Researcher: The target is a bacterial growth inhibitor: MTSYKQRDIVLVDFGFSEETGSKKRPALIISSEDYHQSRHDVIVMAITSNVKRTFVGDTRIDEWKTAGLLYPSLVAGIIRTIKHTMVIRKLGVLAQHDFQKVSNSIKKVINL

The starting binder is an antibody Fv, numbered sequentially along each chain: VH: QVQLQESGPGLVKPSETLSLTCTVSGFSISDYRWHWVRQAPGKGLEWLGVITGKGSTEYNTPFTSRLTISVDTSKNQFSLKLSSVTAADTAVYYCAREQQSALDHWGQGTLVTVSS VL: EIVLTQSPDFQSVTPKEKVTITCRASQSVDIYFHWYQQKPDQSPKLLIKHATTLESGIPSRFSGSGSGTDFTLTINSLEAEDAATYYCQQSLSYPFTFGQGTKLEIK

Folding the sequences together gives this model.
């Protein structure tokens, strides 16, 4: 029931802040299954429908509809470790070719 | 075009297992999430559960002990088994596809009657 | 579990009139909210997805509005073929839940 895999598109409850209010946003699981089995966390990258501005590490999603997203979107170069209990549910799966682009963007963010 | 077709026995005896299959054409079952929804005669829609193409499931709470949803990717099918049925399980059973969080394609539905 | 409450349960309407059906969620569902039409002896059919987006092939007399907890389905200039039961549904979280339905009949 809580089996999340790399490339899963999930809906995440980032909680309430006075600055942003209640925030439920899509995110991409990038962490491995081994990571999930050893921890109560997942590593995600934020997804945004604000596709007009791009920063280093951002990746536009070609197949956003089949990934389960509601709007044209990009994977932002913002990497977060979150508790798996913050995940509300799966929305879909990112296509392999889009994930390859994300992988390349991660290398730029971390300089690997 | 995507088509979903439910199949299975229309009559099931009390205490036995209701078993249905949804055959999917037009898409690979691996690519989406697949739902079962039922409707008792004259009543509203009741969500039963979901399965992904990789076999991950979620069930509605009243059914967690009796319901099994499974997928057979080689046949492009997913299935429902509901054990220990009673007359309260008499309903039209629908299979449906989830796309972008909405149920955008539904089967025609199949009536299953639980009776001696 | 998120409870959806529709209003009205039943409405008898003259053709060409405007029809409004409301649905209230017990907690916010953002735009993970949809409307379905079910004609007698047929399966449900998606009308409106994501609160406001008209599904392909659905006549433009149908529209949806709202977000969060309060949602409205509007039929501008009712046609005889619109006689059906209408259901709202949320997909924010499991279990997915439906409203109790609104039966719409033609006078």

How does it sit?

Modeller: Every structure and binding outcome here is a computed prediction, not a measurement. The interface centres on target Arg89, in a strand. Heavy-chain Glu98 forms a salt bridge with it, heavy-chain Ser101 and the light-chain Ser91 backbone hydrogen-bond to it, and light-chain Tyr94 and Phe96 lie against it. Light-chain Ile31, Tyr32 and His50 cover target Leu70, in a loop. This design is our first reference.

Researcher: Heavy-chain Ser56 grazes target Lys90, and light-chain Ile31 rests on target Leu70 and Tyr71. Is Ser56Ala + Ile31Lys predicted to strengthen binding?

Modeller: No, predicted binding gets much weaker. Ala56 makes no lasting contact, and Lys31 only brushes Leu70 and Tyr71. A charge probably suits that hydrophobic patch poorly, though either mutation could contribute.

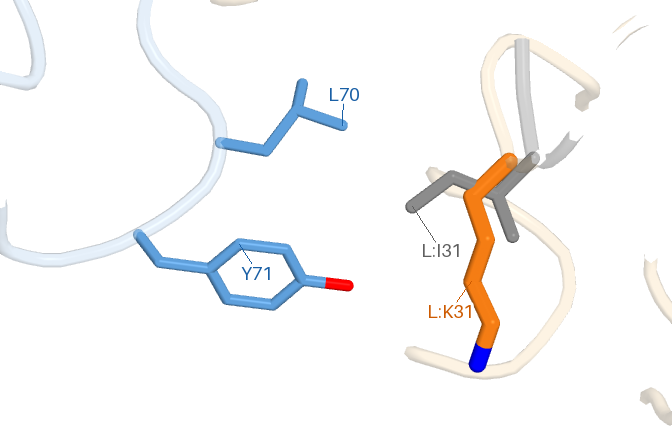
Light-chain Ile31Lys, with the old side chain gray, the new one orange, and target Leu70 and Tyr71 blue. Throughout, dashed lines are the polar contacts of just the one model drawn; the text follows the consensus of the predictions, so the two can differ.

Researcher: Light-chain Leu92, in CDR-L3, contacts target Leu11 and Lys24. How does Leu92Tyr affect the bound state?

Modeller: The modelled bound state is greatly destabilised, with no reliable placement of the binder. The ring may be too bulky for the space leucine fills.

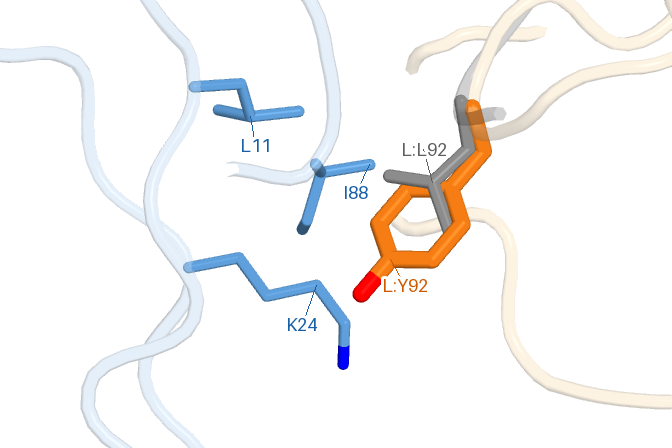
Light-chain Leu92Tyr overlaid on the reference pose, near target Leu11, Lys24 and Ile88.

Researcher: Heavy-chain Gln100, in CDR-H3, lies against target Lys65 and hydrogen-bonds to the target Leu69 backbone. Does heavy-chain Ser56Val + Gln100Phe enhance predicted binding?

Modeller: No, it sharply reduces predicted binding and leaves the pose uncertain. Phenylalanine's side chain cannot make that hydrogen bond, a plausible cause, although valine is not cleared.

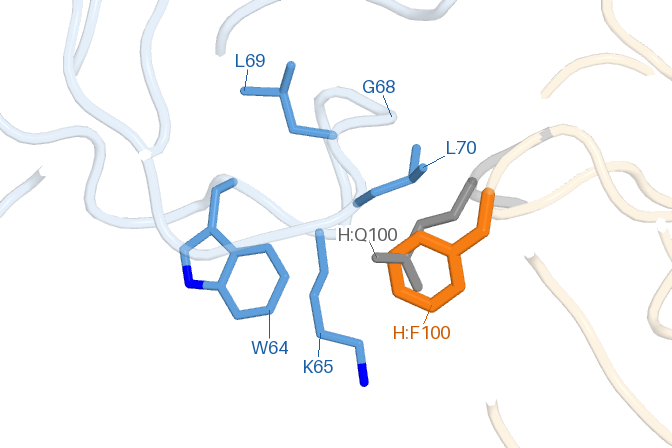
Heavy-chain Gln100Phe overlaid on the reference pose, near target Lys65 and Leu69.

Researcher: Heavy-chain Ser56Phe + Glu98Val replaces the salt-bridge partner of target Arg89. Is binding expected to strengthen?

Modeller: No, it is expected to be much weaker, and no clear pose emerges. Losing the charge pair probably hurts, as might the bulk at 56.

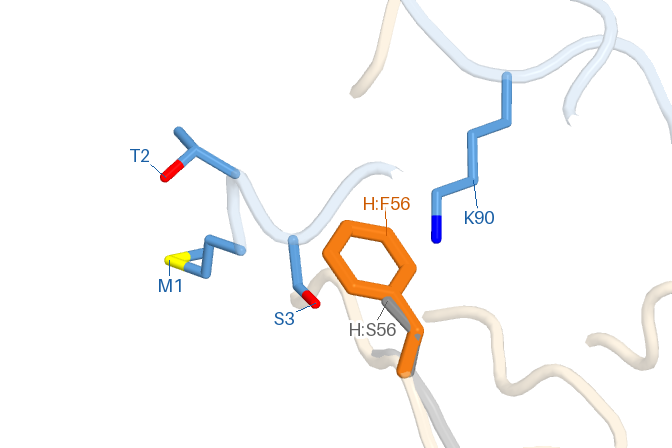
Heavy-chain Ser56Phe overlaid on the reference pose, near target Thr2, Ser3 and Lys90.

Researcher: Heavy-chain Gln99 just reaches target Lys65. What does heavy-chain Gln99Gly + Gln100Phe do to the bound state?

Modeller: It is strongly destabilised in the prediction, with no dependable contacts to read. Gln100 is lost again, and glycine may also loosen the loop.

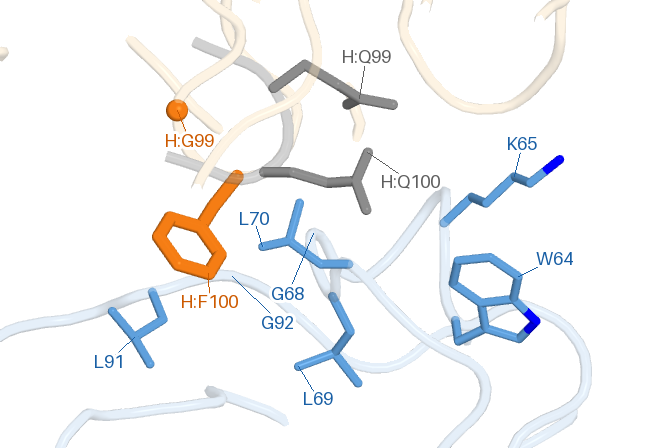
Heavy-chain Gln99Gly + Gln100Phe, with target Lys65, Leu69 and Leu91.

Researcher: Heavy-chain Tyr32 skims target Thr66. Does heavy-chain Tyr32Phe + light-chain Ile31Phe, which also alters the contact with target Leu70, enhance modelled binding?

Modeller: No, modelled binding falls steeply and the pose is unresolved. Light-chain 31 may need isoleucine's shape as well as its hydrophobicity, but the lost tyrosine hydroxyl could also matter.

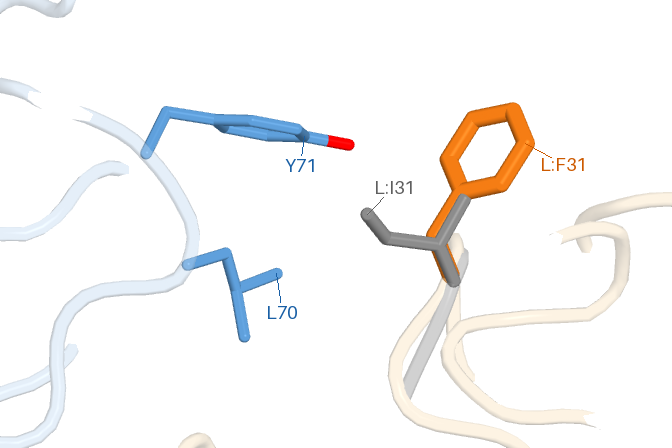
Light-chain Ile31Phe, with target Leu70 and Tyr71.

Researcher: Heavy-chain Arg33, in CDR-H1, touches target Leu91, hydrogen-bonds to its backbone and sits near target Arg89. Does Arg33Leu strengthen predicted binding?

Modeller: Yes, predicted binding strengthens, and this mutant becomes the reference. Leu33 lies along target Lys90, Leu91 and Gly92. Heavy-chain Asp31 and Tyr32 now meet target Thr66, and heavy-chain Lys54 meets target Lys5, while light-chain Ile31 leaves target Tyr71. Relieving repulsion between the arginines probably outweighs the lost hydrogen bond.

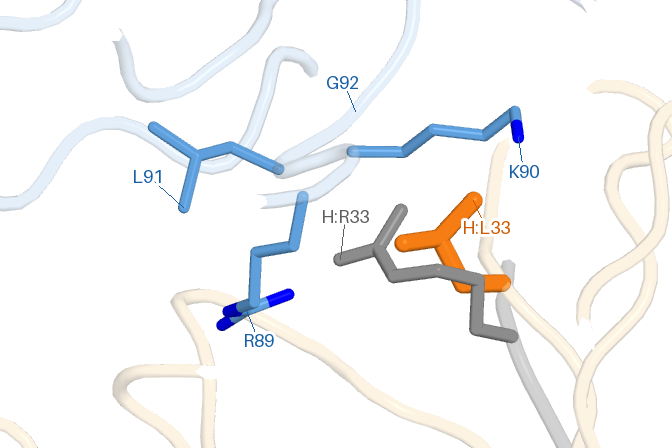
Heavy-chain Arg33Leu, with target Arg89 through Gly92.

Researcher: In CDR-H2, heavy-chain Ser56 now rests on target Lys90, while heavy-chain Thr57 grazes it and the target's N-terminus. How would you characterise Ser56His + Thr57Val?

Modeller: The computed bound state is destabilised. His56 contacts target Lys5 and Lys90, but Val57 has no steady partner. The light-chain Leu92 backbone gains a hydrogen bond to target Arg89, yet Lys90 loses its packing with heavy-chain Leu33 and its backbone hydrogen bond with light-chain Tyr94, which may explain the decline.

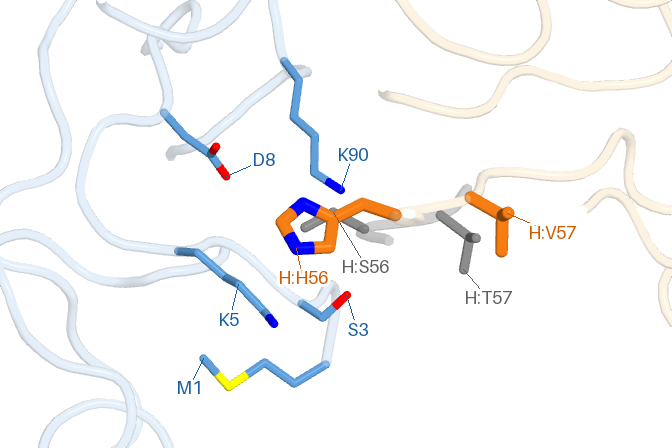
Heavy-chain Ser56His + Thr57Val, with target Ser3, Lys5 and Lys90.

Researcher: Heavy-chain Glu58 hydrogen-bonds to target Thr2, and light-chain Leu92 touches target Lys24. Should Glu58Ser + Leu92Lys be expected to enhance binding?

Modeller: No, predicted binding is greatly reduced, without a trustworthy pose. Placing lysine beside Lys24 could cause repulsion, and the Thr2 bond may be lost too.

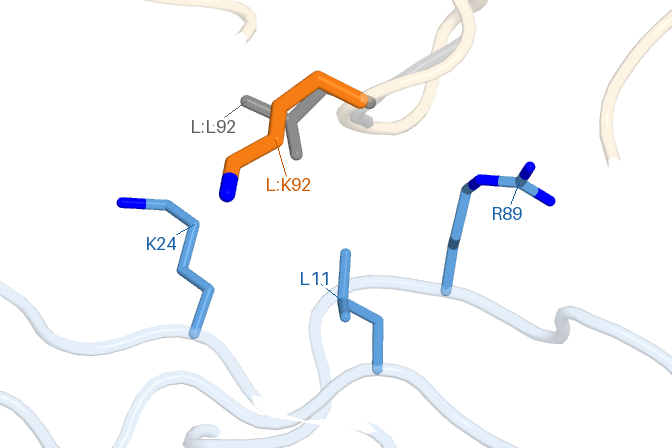
Light-chain Leu92Lys overlaid on the reference pose, near target Leu11, Lys24 and Arg89.

Researcher: Heavy-chain Leu33Glu + Gln100Phe changes the partners of target Leu91 and Leu69. Does computed binding strengthen?

Modeller: No, computed binding gets far weaker, and the placement is uncertain. Gln100Phe has now accompanied three large losses, so this says little about glutamate at 33.

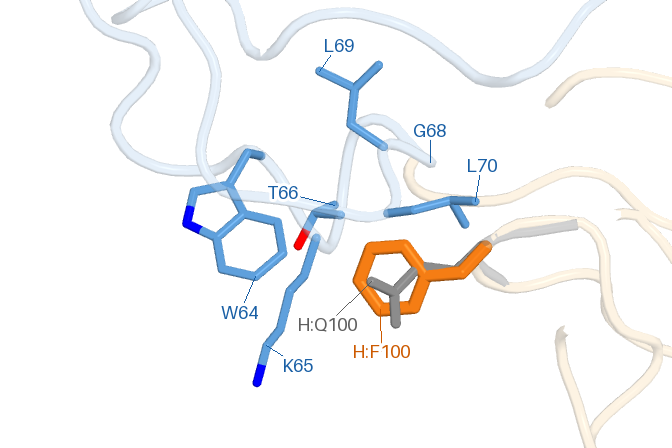
Heavy-chain Gln100Phe overlaid on the reference pose, near target Lys65, Gly68, Leu69 and Leu70.

Researcher: Heavy-chain Tyr32 contacts target Thr66, and the light-chain Ser91 backbone bonds to target Arg89. What is the impact of Tyr32Arg + Ser91Thr?

Modeller: The modelled bound state is essentially unaltered, so the reference stays. Both contacts persist, and heavy-chain Gln99 gains a hydrogen bond to the target Lys65 backbone. Position 91 may tolerate the swap because it bonds through its main chain.

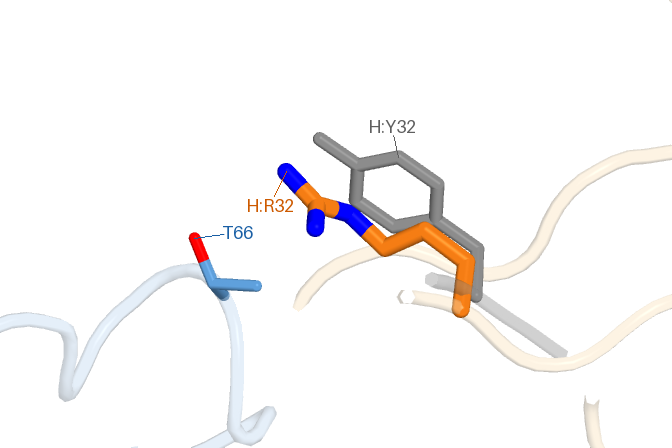
Heavy-chain Tyr32Arg, with target Thr66.

Researcher: Heavy-chain Leu33 and Ser56 both touch target Lys90. Does Leu33Thr + Ser56Lys enhance predicted binding?

Modeller: No, it reduces predicted binding severely. Lys56 reaches target Lys5 and forms a salt bridge with target Asp8, but Thr33 holds no steady contact, and heavy-chain Asp31, Tyr32 and Lys54 lose their packing. The new bridge apparently cannot offset those losses.

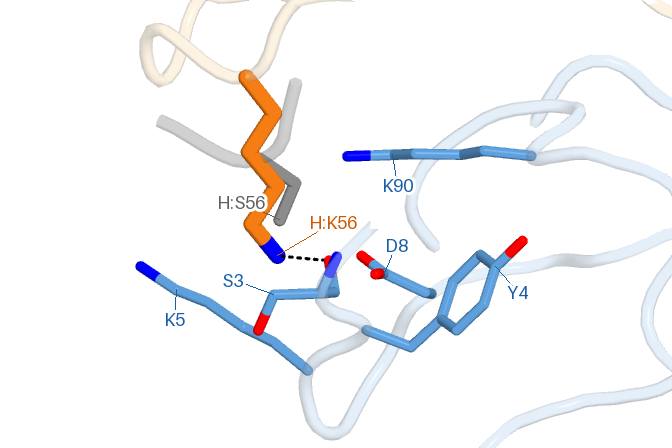
Heavy-chain Ser56Lys, with target Lys5, Asp8 and Lys90.

Researcher: Heavy-chain Lys54 lies against target Lys5, hydrogen-bonds to it through its own backbone, and sits near target Arg7. Does heavy-chain Leu33Asn + Lys54Gly strengthen modelled binding?

Modeller: No, modelled binding stays about the same, and neither mutation is kept. Asn33 only skims target Lys90 through Gly92, and Gly54 hardly reaches Lys5. Removing a positive charge near Arg7 may compensate for the thinner packing.

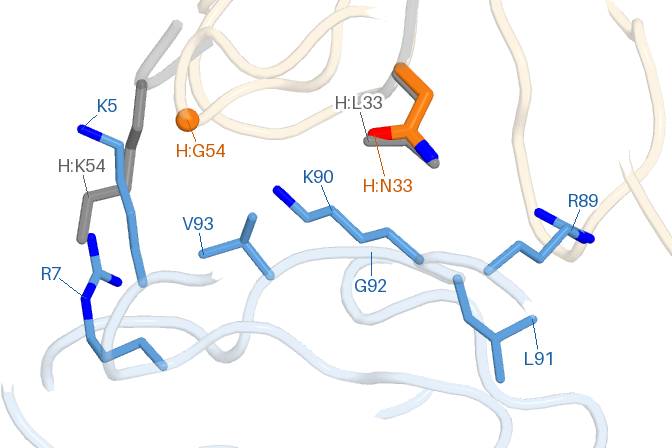
Heavy-chain Leu33Asn + Lys54Gly, with target Lys5, Arg7 and Arg89 through Val93.

Researcher: Light-chain Phe96 presses against target Arg89. How does heavy-chain Lys54Ser + light-chain Phe96Leu affect the bound state?

Modeller: The predicted bound state is stabilised, making this mutant the reference. Ser54 still touches target Lys5 and hydrogen-bonds to target Asp8, while heavy-chain Ser56 shifts from target Lys90 to Ser3, Tyr4 and Lys5. Leu96 only brushes Arg89, which loses its hydrogen bond with heavy-chain Ser101. Less repulsion near target Arg7 could explain the gain, though the mutations are not separated.

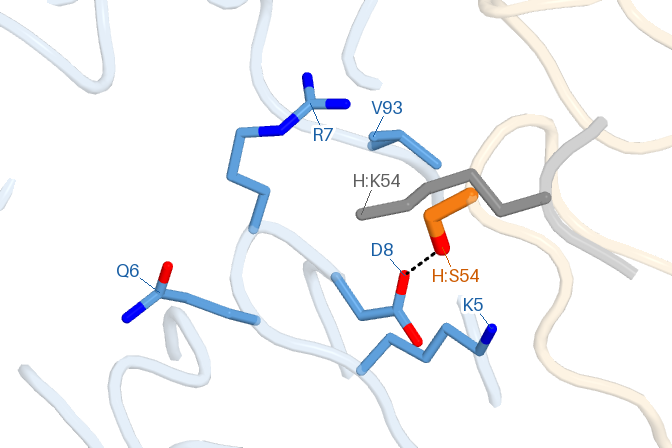
Heavy-chain Lys54Ser, with target Lys5, Arg7 and Asp8.

Researcher: Heavy-chain Thr52 contacts target Lys90 and Val93. Does heavy-chain Thr52Asp + light-chain Leu96Phe enhance computed binding?

Modeller: Yes, it enhances computed binding, and both mutations enter the reference. Asp52 forms a salt bridge with Lys90, and Phe96 again lies against target Arg89. Heavy-chain Ser56 and Thr57 gain hydrogen bonds to target Ser3 and Thr2 respectively, though heavy-chain Ser54 loses its bond to target Asp8. Charge pairing and the restored ring may both contribute.

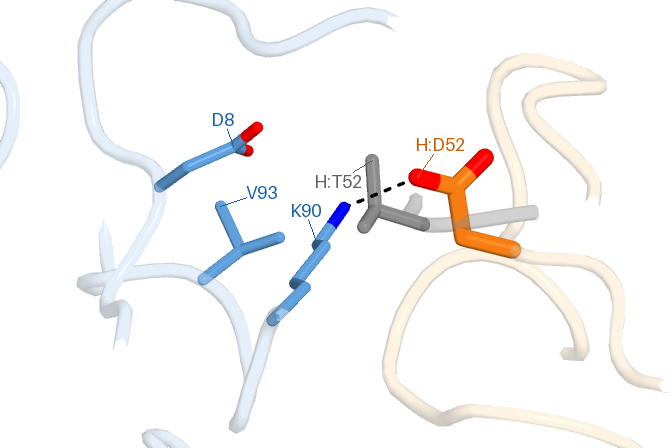
Heavy-chain Thr52Asp, with target Asp8, Lys90 and Val93.

Researcher: Which design ranks best overall?

Modeller: Heavy-chain Arg33Leu + Thr52Asp + Lys54Ser, with the starting light chain, is predicted to bind far better than the start and has a confidently modelled interface: VH: QVQLQESGPGLVKPSETLSLTCTVSGFSISDYLWHWVRQAPGKGLEWLGVIDGSGSTEYNTPFTSRLTISVDTSKNQFSLKLSSVTAADTAVYYCAREQQSALDHWGQGTLVTVSS VL: EIVLTQSPDFQSVTPKEKVTITCRASQSVDIYFHWYQQKPDQSPKLLIKHATTLESGIPSRFSGSGSGTDFTLTINSLEAEDAATYYCQQSLSYPFTFGQGTKLEIK

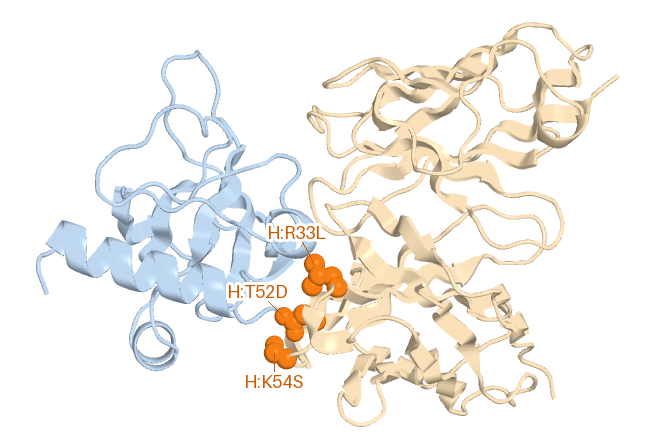
The final complex, with the target pale blue, the binder pale orange, and side chains that differ from the start as orange spheres.

Researcher: What does this target want from a binder?

Modeller: The predictions favour complementing its positive surface: acids at heavy-chain 98 and 52 for target Arg89 and Lys90, with aromatic rings at light-chain 94 and 96 against Arg89. They favour leucine over arginine at heavy-chain 33, and a small neutral residue at heavy-chain 54. They also favour keeping heavy-chain Gln100 for the target Leu69 backbone, and aliphatic side chains at light-chain 31 and 92 for target Leu70 and Lys24.

They disfavour positive charges beside target Arg89 or Arg7, phenylalanine at heavy-chain 100, and lysine or aromatic rings at light-chain 31 and 92. Only heavy-chain Arg33Leu and light-chain Leu92Tyr appear as single mutations, so the other preferences are less certain.